# Side-chain variants of a nanobody against an HTH cro/C1-type protein

The target was an HTH cro/C1-type domain-containing protein, a member of a helix-turn-helix family. Its site comprised two helical stretches and their adjoining loops, presenting both nonpolar side chains and exposed backbone.

Target sequence: MKNKVRELRQAANMTQQQLAELVYVSSRTIISLEKGQYNPSLLLAYRIACVFGTTVENLYCLAENKALEDQQYEDLQ

Starting nanobody (VHH): QWQLVESGGGLVQAGGSLRLSCTASGFIFSLIYLGWYRQTAGNEREWVAFITSGGRIALADSVKGRFTISRDNAKNTVYLQMNSLKPEDTAVYYCAANTYSGEIRRHWGQGTPVTVSS

This is the structural model for those sequences.
Amino acid sequence: MKNKVRELRQAANMTQQQLAELVYVSSRTIISLEKGQYNPSLLLAYRIACVFGTTVENLYCLAENKALEDQQYEDLQ
Amino acid sequence: QWQLVESGGGLVQAGGSLRLSCTASGFIFSLIYLGWYRQTAGNEREWVAFITSGGRIALADSVKGRFTISRDNAKNTVYLQMNSLKPEDTAVYYCAANTYSGEIRRHWGQGTPVTVSS
């Protein structure tokens, strides 16, 4: 799932390990979600949004990700 | 109405210590995430330290081993203990609070200047 975690973390000059420690996960989990290879739980996404002072909607590009999923449903028709 | 008030800044010689305080009002303090940032002239604010509502901390690599962050929920206060200060630590230090009031927002204090002389 497309997201802004890497952008916001790098803008803060924060390592993946430092972010992982703040939100109760491993650095491997942060690496995976930054690559779009891991969809976090709702609360994990919310904890990350709390760290950066932003919304889950903005952090995880929910309008764009929803539009992509809506197209998949339309392709099945 | 929310408010963040920093204090404890000043002039100190290299190798010295300062303790910064930030008192928050208008928040449910036990629920907010708090951090310290610093800014030198002509540069963007640099993250220094962060503490979650659950008490998890992270420190920037440039200050790890010299600075510590803590919170006192009874006093609605977050602290930055700065030891072994270097001239490179000279900056205006800002307290920041991230809230959950319908949406997540970051709030900034007005800043407290710290000068470390050699």

All structures and binding effects were computed, and none was checked by experiment. Residues were numbered sequentially along each chain, without an antibody scheme. Each round made one mutation in the parent, the best nanobody up to that point, and only improvements were carried forward.

## Round 1: Y to Q at position 33

In CDR1, Y33 rested against target C50 and V51. Glutamine gave a predicted loss. It only grazed C50, suggesting that a flexible polar side chain covered this nonpolar patch less well than the ring.

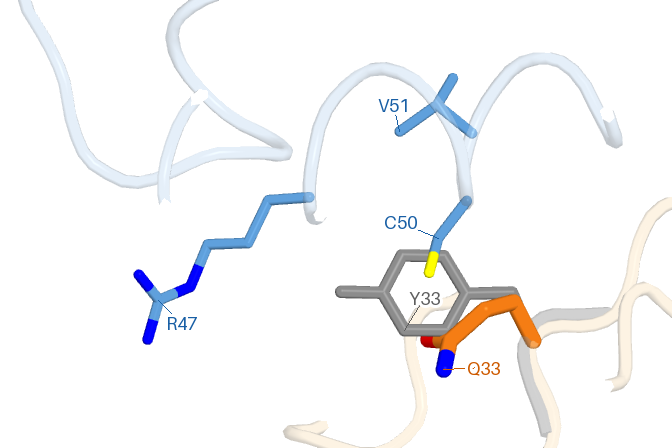
Y (gray) to Q (orange) at position 33, with target R47, C50 and V51 in blue. These views use one predicted model apiece and draw its polar contacts as dashes; the text counts only contacts that most of the models share.

## Round 2: R to F at position 106

R106 in CDR3 hydrogen-bonded to the backbone of target V51. The phenylalanine variant was far inferior by the score. It could not be placed reliably on the target, perhaps because phenylalanine added rigid bulk and offered no hydrogen-bond donor.

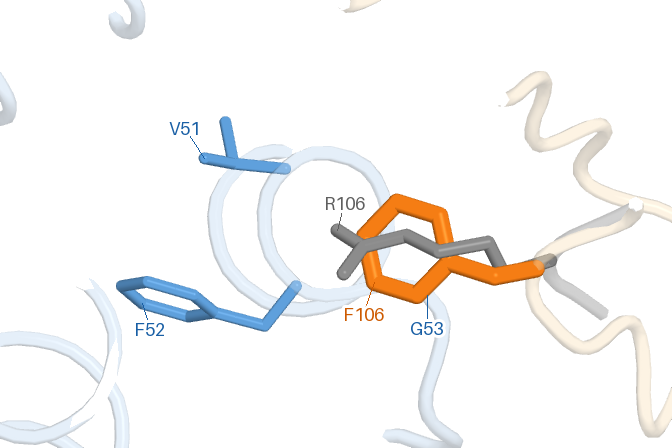
R to F at position 106, overlaid on the parent's pose, with target V51, F52 and G53.

## Round 3: F to M at position 50

The ring of F50 in CDR2 lay against target L22 and V51. Methionine brought a predicted gain and entered the parent. It touched the same residues, so an aliphatic chain may simply have fitted between them more comfortably.

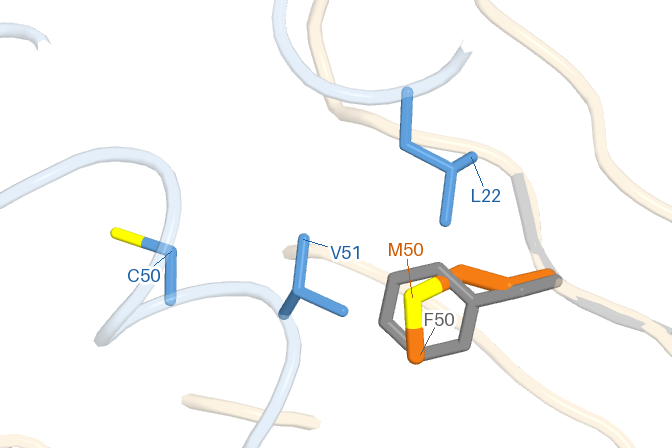
F to M at position 50, with target L22, C50 and V51.

## Round 4: R to K at position 56

R56 in CDR2 hydrogen-bonded to the target's E21 backbone and lay along L22 and Y24. Lysine left the score about level, and arginine stayed. K56 kept the packing without the E21 bond, and binder R106 lost its bond to target V51. Packing by a long, positively charged side chain apparently sufficed.

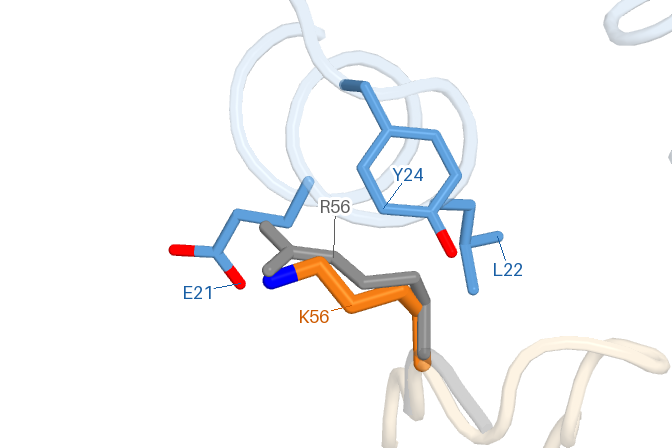
R to K at position 56, with target E21, L22 and Y24.

## Round 5: G to T at position 54

G54 in CDR2 made only glancing contact with target Y24. Threonine produced no clear predicted change and was not retained. It formed a hydrogen bond to Y24, whose value may have been offset by displaced water or lost loop flexibility.

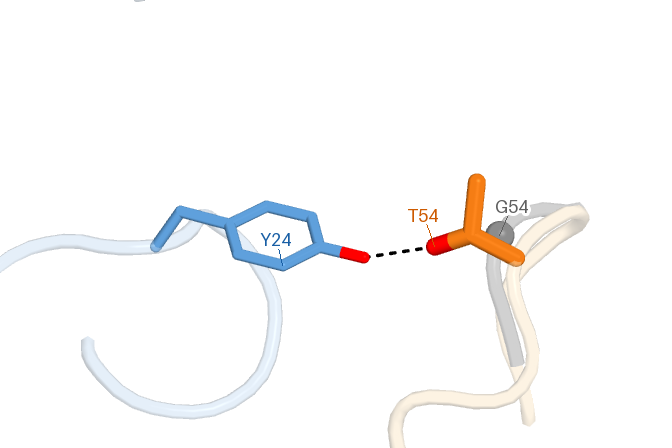
G to T at position 54, beside target Y24.

## Round 6: N to Y at position 98

N98 in CDR3 hydrogen-bonded to the target backbone at C50 and V51 and touched G53. With tyrosine, a large predicted loss followed. No dependable binding geometry emerged, possibly because the long aromatic side chain could not fit so close to the target backbone.

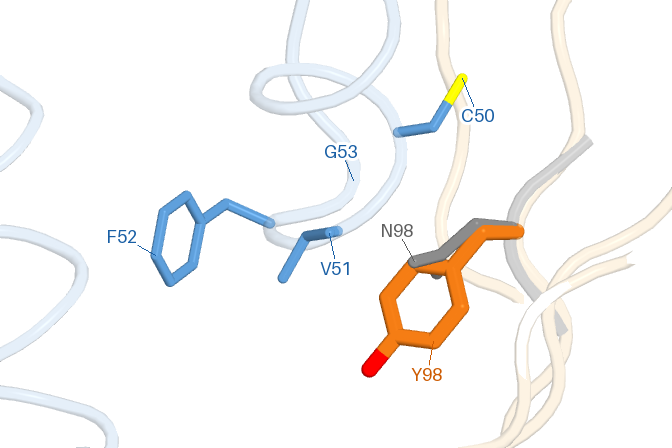
N to Y at position 98, with target C50, V51, F52 and G53.

## Round 7: T to Y at position 52

The small CDR2 residue T52 sat against target L22. By the score, tyrosine was far inferior. The arrangement of the complex became uncertain, and crowding near L22 was a plausible cause.

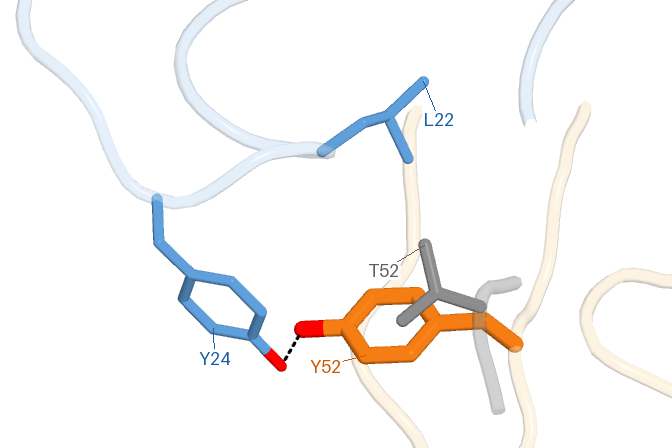
T to Y at position 52, with target L22 and Y24.

## Round 8: I to L at position 32

I32 in CDR1 had no persistent contact with the target. Leucine was superior by the score and was carried forward. It made no lasting contact either, so the contacts did not explain the result. An effect on the loop holding binder Y33 was one possibility.

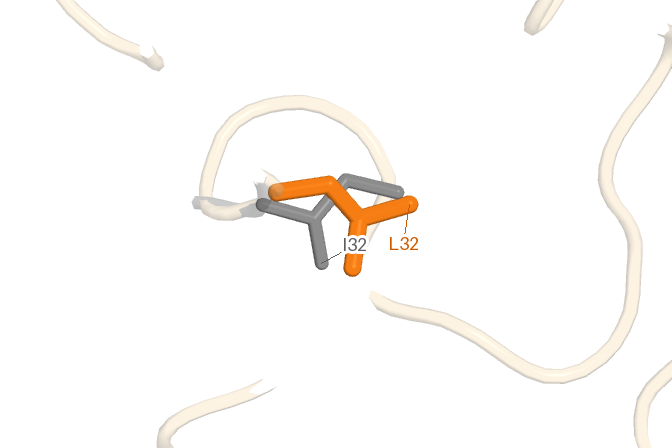
I to L at position 32, with no target residue near enough to be drawn.

## Round 9: I to M at position 104

I104 in CDR3 packed against target Y46, C50, G53 and T54. The mutation to methionine yielded a predicted gain, making this variant the parent. M104 kept those contacts and also reached T55. The benefit could have come from removing a rigid, β-branched residue from the loop, and not necessarily from the added reach.

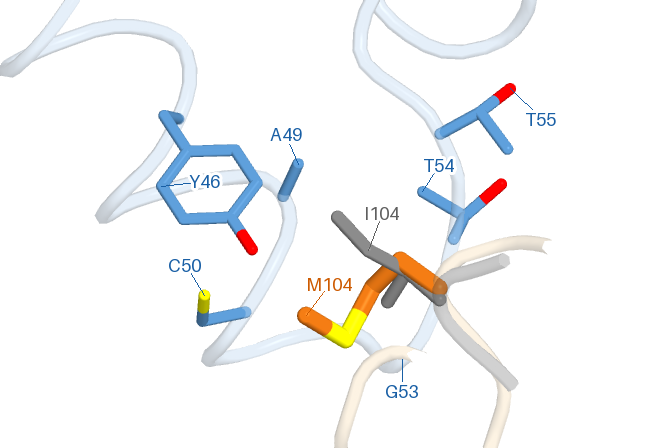
I to M at position 104, with target Y46, C50, G53, T54 and T55.

## Round 10: M to I at position 50

Binder M50 contacted target L22 and V51. Isoleucine scored about the same, so methionine remained. I50 touched both residues, although the hydrogen bond from framework D61 to target Q18 disappeared. Either aliphatic side chain seemed to suit this hydrophobic patch.

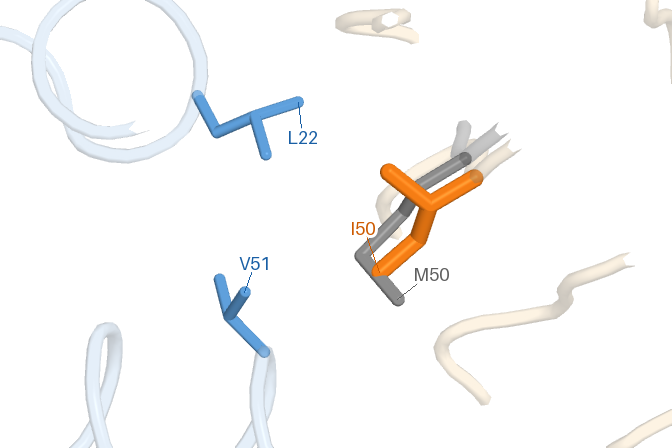
M to I at position 50, with target L22 and V51.

## Round 11: M to Y at position 50

Tyrosine next replaced M50 at its contact with target L22 and V51. The result was a large predicted loss. Y50 nevertheless retained both contacts, reached target M14 and hydrogen-bonded to the V51 backbone. The cost of fitting a ring and a polar hydroxyl into the patch probably outweighed these additions.

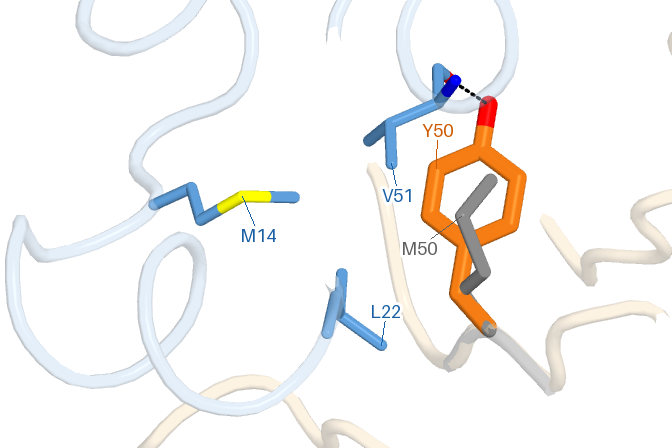
M to Y at position 50, with target M14, L22 and V51.

## Round 12: M to G at position 104

Binder M104 spanned target Y46, C50 and the G53–T55 loop. Glycine was roughly equivalent by the score and was not adopted. It merely brushed that loop, implying that methionine's packing was dispensable. This fitted the idea that removing isoleucine had relieved a constraint on CDR3.

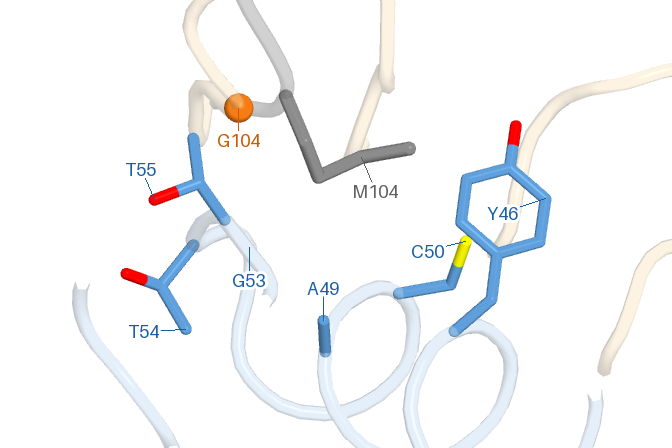
M to G at position 104, with target Y46, C50, G53, T54 and T55.

## Round 13: Y to L at position 33

The parent's Y33 covered target C50 and V51. Leucine proved far inferior by the score. It still touched both residues, but binder N98 lost its V51 hydrogen bond and G53 contact, and binder R56 left target L22. Binder T52 gained a bond to target Y24. These scattered changes suggested that the ring helped to seat the wider interface.

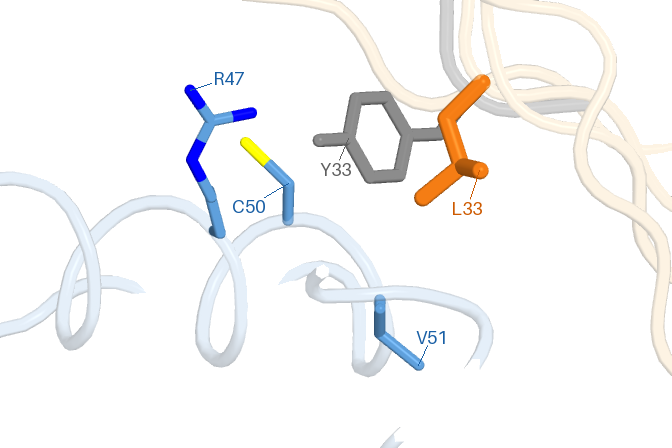
Y to L at position 33, with target R47, C50 and V51.

## Round 14: R to Y at position 56

Binder R56 ran along target L22 and Y24 and bonded to the E21 backbone. Tyrosine caused a large predicted loss. The modeled complex had no reliable orientation. Given the tolerance for lysine, the position probably needed flexibility, positive charge or both.

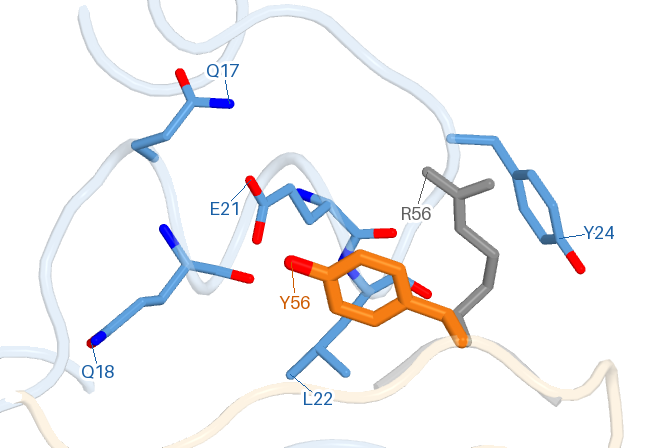
R to Y at position 56, overlaid on the parent's pose, with target Q18, E21, L22 and Y24.

## Round 15: Y to F at position 33

This mutation removed the hydroxyl from binder Y33, which lay on target C50 and V51. Predicted binding was essentially unchanged, and the parent kept tyrosine. F33 preserved both contacts. Taken with glutamine and leucine, this pointed to the aromatic ring as the important feature.

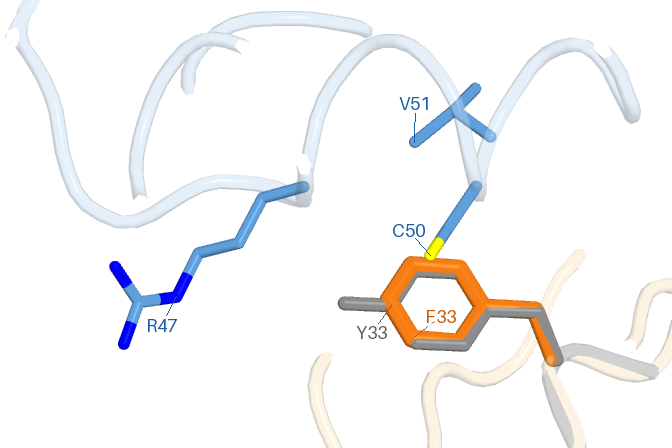
Y to F at position 33, with target R47, C50 and V51.

## Round 16: N to H at position 98

Binder N98 bonded to the backbone of target C50 and V51 while touching G53. Histidine gave neither a clear predicted gain nor a loss and was not kept. H98 retained those interactions, added a bond to the G53 backbone and touched target F52. Nearby, the backbone of binder Y100 bonded to target Y46, and binder R105 met G53 and T54, while M104 lost contact with Y46, C50 and G53. A compact hydrogen-bonding ring appeared to fit, with CDR3 trading some contacts for others.

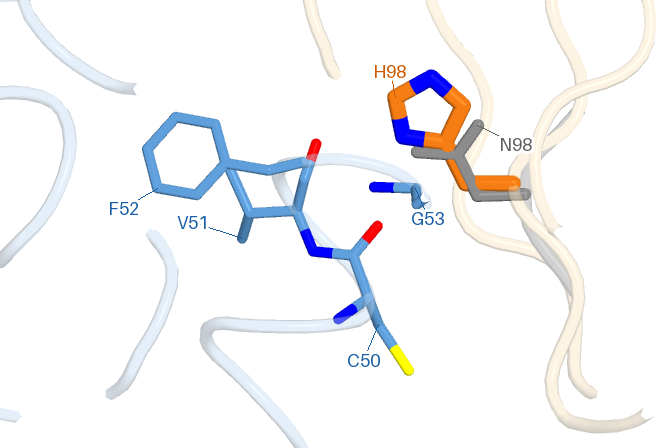
N to H at position 98, with target C50, V51, F52 and G53.

## Round 17: L to S at position 59

L59 in CDR2 hydrogen-bonded through its own backbone to target Q18. Serine was on a par by the score, leaving the parent unchanged. The bond persisted, presumably because it did not depend on the side chain.

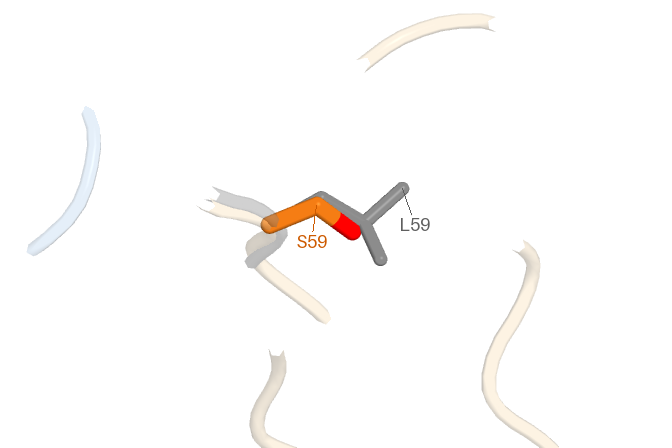
L to S at position 59, with no target residue near enough to be drawn.

## The combined mutations at positions 32, 50 and 104

The best design carried I to L at position 32, F to M at position 50 and I to M at position 104. It was far superior to the start by the score, and its interface was predicted with confidence.

Final sequence: QWQLVESGGGLVQAGGSLRLSCTASGFIFSLLYLGWYRQTAGNEREWVAMITSGGRIALADSVKGRFTISRDNAKNTVYLQMNSLKPEDTAVYYCAANTYSGEMRRHWGQGTPVTVSS

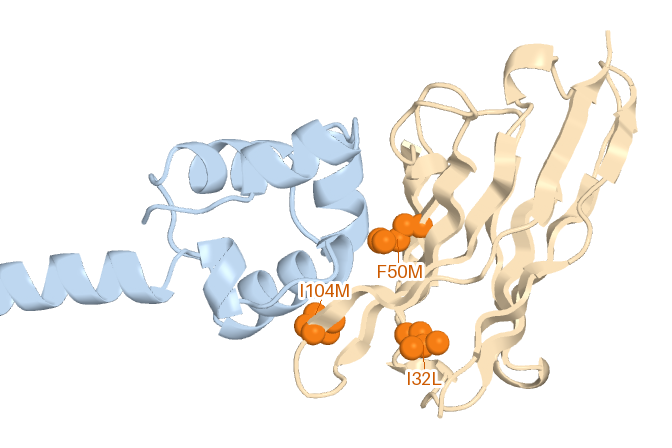
The final complex, with the target pale blue, the binder pale orange and the mutated side chains as orange spheres.

## What the predictions favored

At the target's hydrophobic patch of L22, C50 and V51, the predictions favored an aromatic ring at binder position 33 (Y or F) and an aliphatic chain at 50 (M or I). Around it, they favored threonine over a bulky ring at 52 and a long, positively charged residue at 56 (R or K). The target backbone from C50 to G53 was best met by a compact hydrogen-bonding residue at binder position 98 (N or H) and arginine at 106.

Leucine at 32 and methionine at 104 were preferred to isoleucine, possibly through loop effects, and glycine served about as well as methionine at 104. Positions 54 and 59 tolerated the mutations tried. Binder W47, A58 and D61 contacted target Q18 but were never varied.

The changes to avoid were tyrosine at 50, 52, 56 or 98, phenylalanine at 106, and loss of the ring at 33. Side-chain shape and chemistry were better guides to predicted binding than added contacts alone.